# Substitutions in a minibinder for tail protein X

The target is tail protein X from Akkermansia.

Target sequence: MPDTTGIIYTAKAGDTWDRLAFNAWTDEGLMHLLIAANPDLASIVVFEGGEKVLIPDIEEPQHTESLPPWRKGE

Starting binder sequence: SLLRLRLRRESERMFEDFVARVEEILKDVPPAFRDLIIGAGERALGRVIDAIDDPSVSEDELRRRVRLLRQDFNNLVESAELMAAANN

Every structure and binding outcome here is a computed prediction, not a measurement.

## 1. L68Y

Here is the call for L68Y: predicted binding is flat. Binder L68, on helix 3, rests against target H63. Tyrosine keeps that contact, but its hydroxyl finds no partner. The starting design remains the running best.

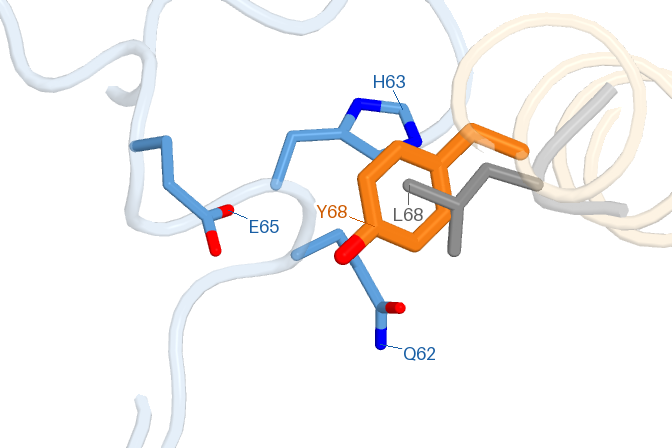
L68Y near target Q62, H63 and E65, with the old side chain gray, the new one orange and target residues blue. Only one of the repeated predictions is pictured each time, with dashes for its possible hydrogen bonds; the discussion ignores those that don't recur across predictions.

## 2. R43I and M83F

Against the running best, the variant with R43I and M83F is predicted to bind far worse. On helix 2, R43 forms salt bridges with target D18 and E28, while M83, on helix 3, lies against target W17 and I35. Isoleucine removes a charge and phenylalanine adds rigid bulk. The variant has no reliable pose, and the blame cannot be divided. Both substitutions are dropped.

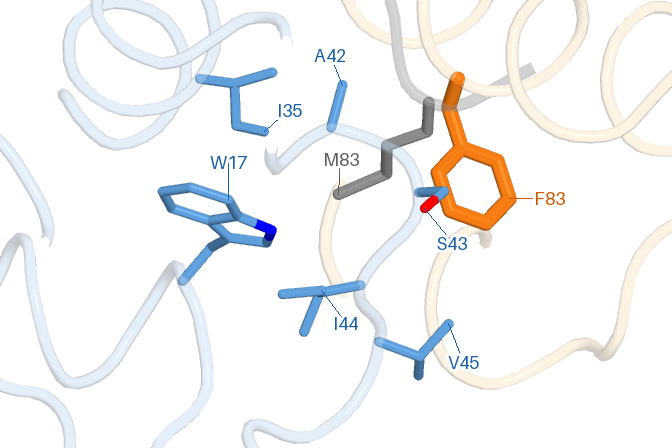
M83F near target W17, I35 and A42 to V45.

## 3. F33H and L68Y

For predicted binding, combining F33H with L68Y is beneficial. On helix 2, F33 touches target S43 and V45. Histidine keeps the V45 contact and hydrogen-bonds to the backbone of S43, which a phenylalanine ring cannot do. Y68 still meets target H63 and now hydrogen-bonds to target D27. Since L68Y alone made little difference, the gain probably comes from H33 or from the pairing. Both enter the running best.

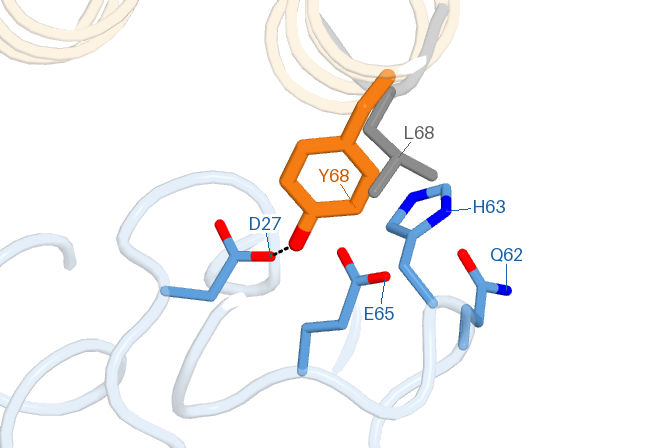
L68Y near target D27, Q62, H63 and E65.

## 4. E78G and L82Y

After E78G and L82Y, the binder is expected to hold the target more loosely than the running best does. Both helix 3 residues lean on a target helix, E78 at H32 and L82 at H32, I35 and A36. Glycine tends to destabilize helices, and tyrosine may be too large here, but the pose is too uncertain to tell. Neither is kept.

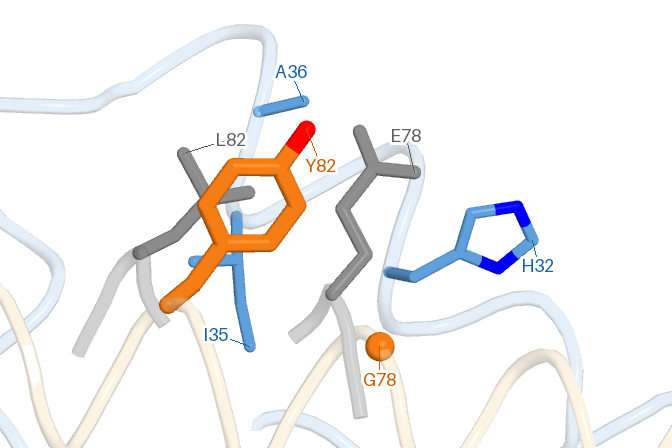
L82Y and E78G near target H32, I35 and A36.

## 5. M83A

Here is the call for M83A: computed binding is sharply down. The long, flexible methionine on helix 3 reaches target W17 and I35. No dependable pose emerges with alanine, which is presumably too short to cover this hydrophobic patch. M83 stays.

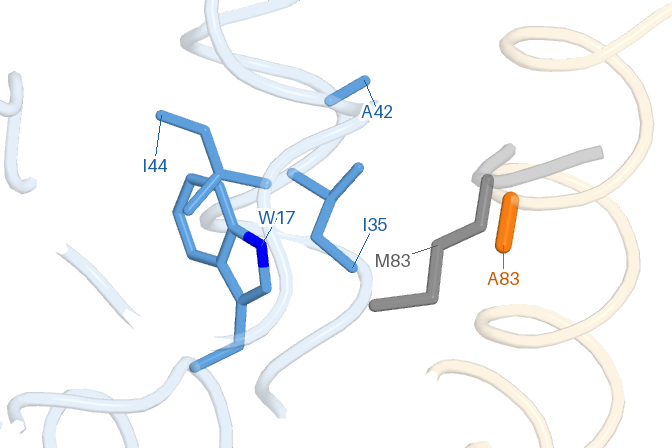
M83A near target W17, I35, A42 and I44.

## 6. Q71E and L82A

Compared with the running best, the variant with Q71E and L82A is modelled as a worse binder. On helix 3, Q71 hydrogen-bonds to target H63, whereas glutamate makes no lasting contact. Alanine trades L82's packing against target H32, I35 and A36 for a faint touch on I35 and A42. Binder Y68 also loses target H63. Either substitution could be responsible, and both are discarded.

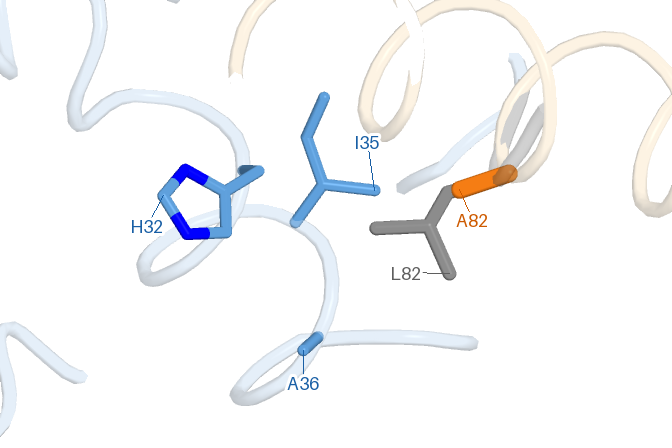
L82A near target H32, I35 and A36.

## 7. R47Y

For predicted binding, R47Y is harmful. The helix 2 arginine forms a salt bridge with E28, in an acidic target loop. Tyrosine only grazes E28, and binder Y68 loses its hydrogen bond to neighbouring target D27. This loop appears to favor a positive partner, so R47 stays.

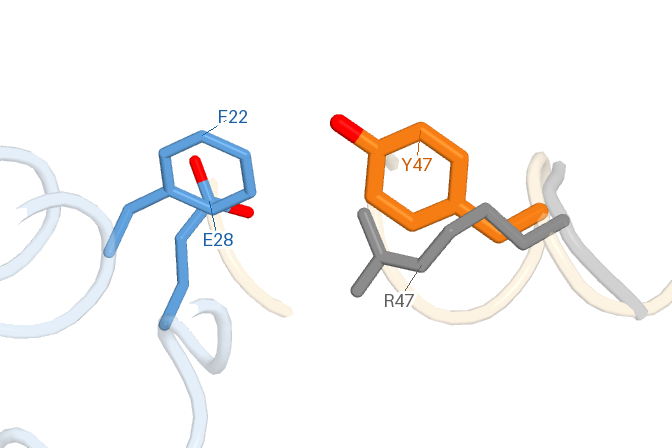
R47Y near target F22 and E28.

## 8. R65V

After R65V, the binder is predicted to hold on about as tightly as the running best does. R65, on helix 3, only brushes target W70. Valine settles against that ring, as do binder R47 and V48, yet the added contacts bring no clear gain. The running best is unchanged.

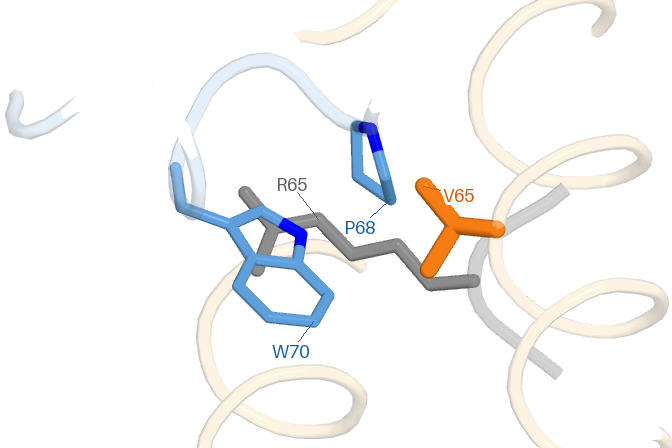
R65V near target P68 and W70.

## 9. R65W

Here is the call for R65W: predicted binding is up by a large margin. Where arginine skims target W70, tryptophan lies against both P69 and W70. Binder R47 also gains W70, and binder R64 meets target E65 and hydrogen-bonds to the backbone of target T64, though binder Y68 loses target H63. A broad aromatic face suits proline and tryptophan rings, and probably secures this stretch of the target better than a small valine can. W65 joins the running best.

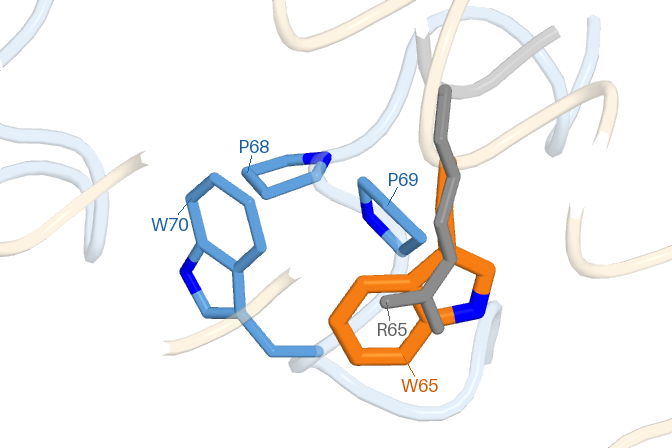
R65W near target P68, P69 and W70.

## 10. R47F and E78L

Set beside the running best, the variant with R47F and E78L has far worse computed binding. R47 now both pairs with target E28 and touches target W70, while E78 rests on target H32. The variant cannot be placed with confidence. Losing the salt bridge would fit the R47Y result, but E78L may contribute too. Neither is carried forward.

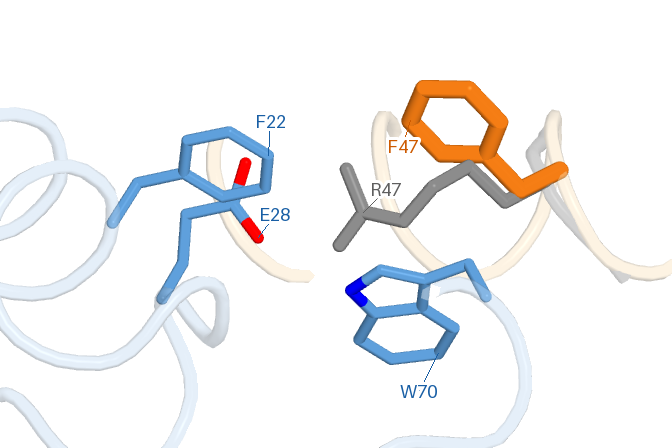
R47F, laid onto the earlier design's pose, near target F22, E28 and W70.

## 11. R43I

For predicted binding, R43I alone is very harmful. The salt bridges to target D18 and E28 give way to a glancing contact with E28. Binder R64 also loses target P69 and its hydrogen bonds to the backbone of target T64 and L67. New contacts, including a salt bridge from binder D72 to target R71, do not compensate. The acidic pair evidently needs its counter-charge, and R43 stays.

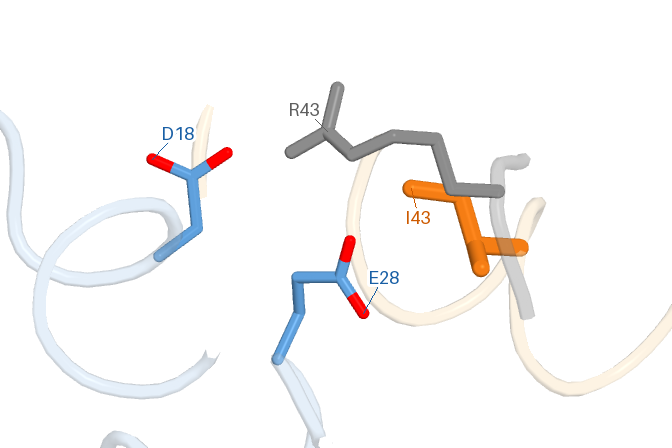
R43I near target D18 and E28.

## 12. A44L

After A44L, the binder is expected to grip the target more tightly than the running best does. The helix 2 alanine makes no steady contact, but leucine reaches target W70, plausibly burying more of its ring. The helix's other contacts shift too: binder L36 gains target W17, A40 gains target D18 and R47 gains target F22, while binder L36 and I37 leave target M31. L44 enters the running best.

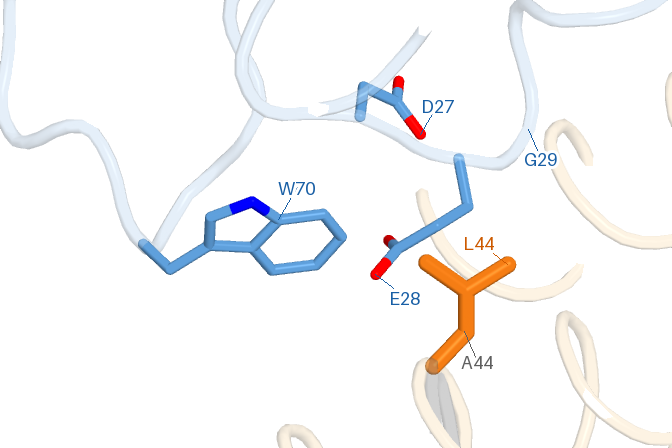
A44L near target D27, E28, G29 and W70.

## 13. L44F

Here is the call for L44F: modelled binding is steeply down. Phenylalanine sits against target E28 and G29 instead of W70. Helix 2 loses its contacts with target W17 and F22, along with the one from A40 to target D18, and returns to target M31. Hydrophobicity alone seems insufficient, as the flat ring apparently cannot fit where leucine does. L44 stays.

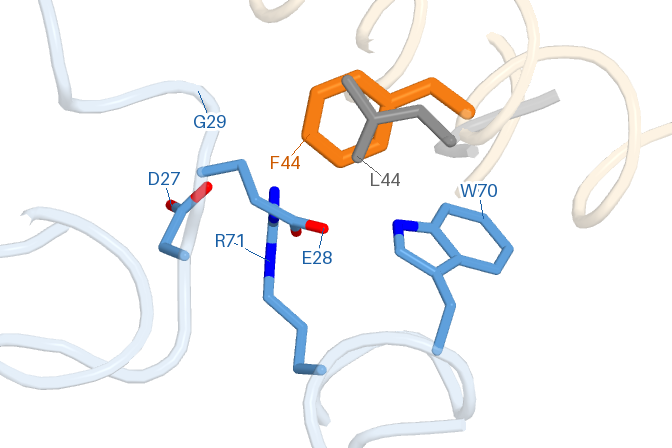
L44F near target D27, E28, G29, W70 and R71.

## 14. N87Q

The N87Q variant is predicted to bind about as well as the running best. At the end of helix 3, asparagine and the longer glutamine both just skim target S43, so this peripheral position seems to contribute little. N87 is retained.

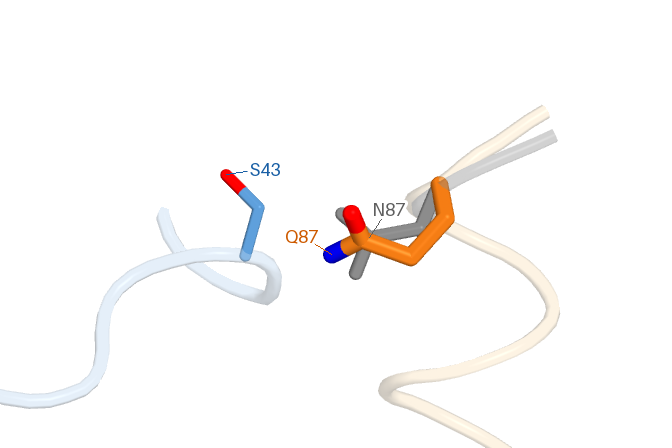
N87Q near target S43.

## 15. S79Y

For computed binding, S79Y is severely harmful. The small helix 3 serine nestles against target M31 and H32 and hydrogen-bonds to the backbone of H32. Tyrosine yields no trustworthy pose, most likely because there is no room for a ring where the helices approach so closely. S79 stays.

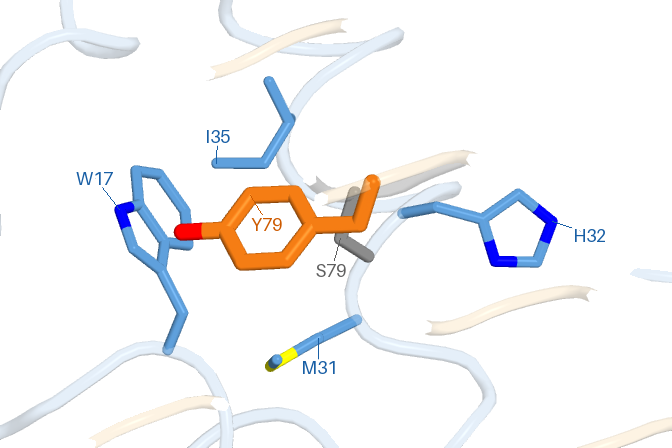
S79Y near target W17, M31, H32 and I35.

## 16. Y68L

After Y68L, the binder is predicted to hold on far more loosely than the running best does. Y68 now hydrogen-bonds to target D27 and touches it along with L67, P68, P69 and W70. Leucine keeps only P68, and binder L44 loses target W70. The two residues were interchangeable in the starting design, so tyrosine's value appears to depend on the substitutions made since, perhaps especially W65 and L44. Y68 is kept.

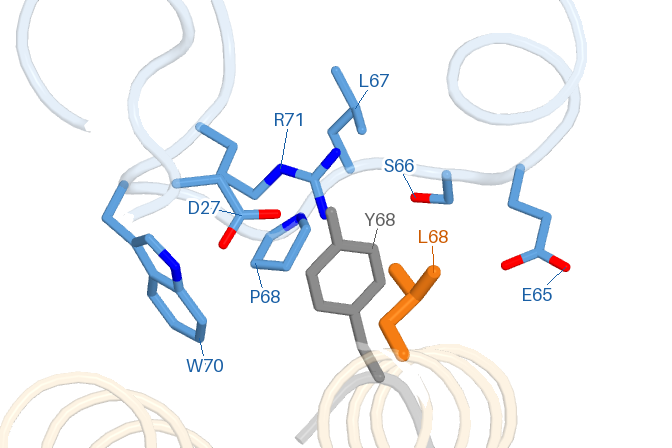
Y68L near target D27, E65 to P68, W70 and R71.

## 17. L44H

Here is the call for L44H: predicted binding is far down. Histidine meets target E28 instead of W70, and helix 2 gives up the same neighbouring contacts as with phenylalanine. A polar ring and a nonpolar ring fare alike, suggesting that leucine's shape matters. L44 remains.

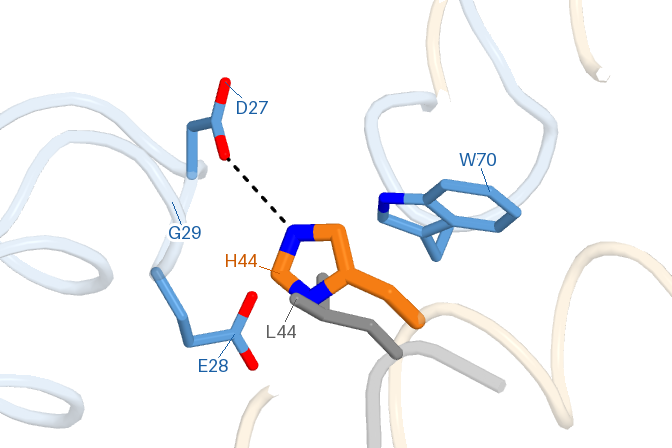
L44H near target D27, E28, G29 and W70.

## 18. W65I

Weighed against the running best, W65I is computed to bind worse. Isoleucine keeps target P69 but loses W70, while binder Y68 loses target L67 and binder L36 loses target W17. As with valine, a compact aliphatic group seems unable to span both rings. W65 stays.

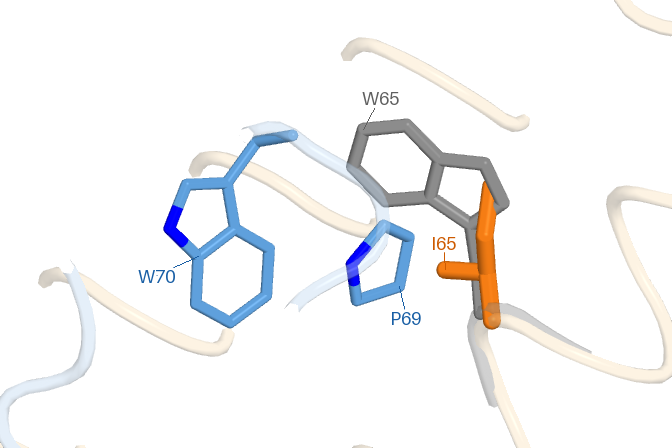
W65I near target P69 and W70.

## What the predictions favor

The best design overall carries F33H, A44L, R65W and L68Y. It has a confidently modelled interface and is predicted to bind far better than the starting design.

Final binder sequence: SLLRLRLRRESERMFEDFVARVEEILKDVPPAHRDLIIGAGERLLGRVIDAIDDPSVSEDELRRWVRYLRQDFNNLVESAELMAAANN

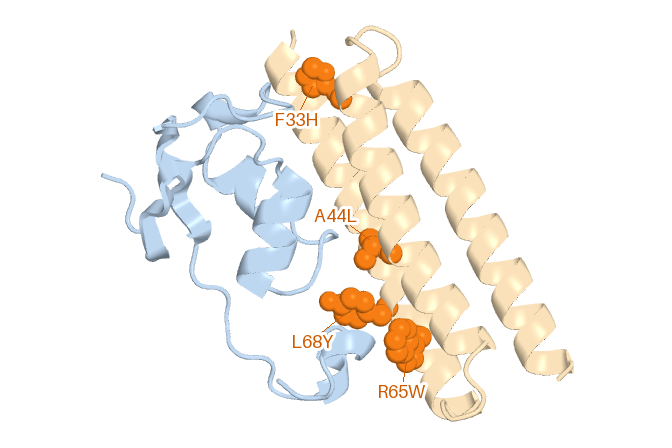
The final complex, with the target pale blue, the binder pale orange and side chains that differ from the start as orange spheres.

The predictions favor enclosing the target's stretch from L67 to W70 with tryptophan at binder position 65, leucine at 44 and tyrosine at 68, whose hydroxyl also reaches target D27. They favor arginines at binder positions 43 and 47, facing target D18 and E28.

Along the target helix bearing M31, H32 and I35, the preferred arrangement is a small serine at binder position 79 and a long hydrophobic methionine at 83. Leucine at 82 and histidine at 33, which bonds to the backbone of target S43, also look useful, though neither was changed alone.

The changes to avoid are uncharged replacements for those arginines, rings at binder position 44, bulk at 79, and smaller side chains at 65, 68 or 83.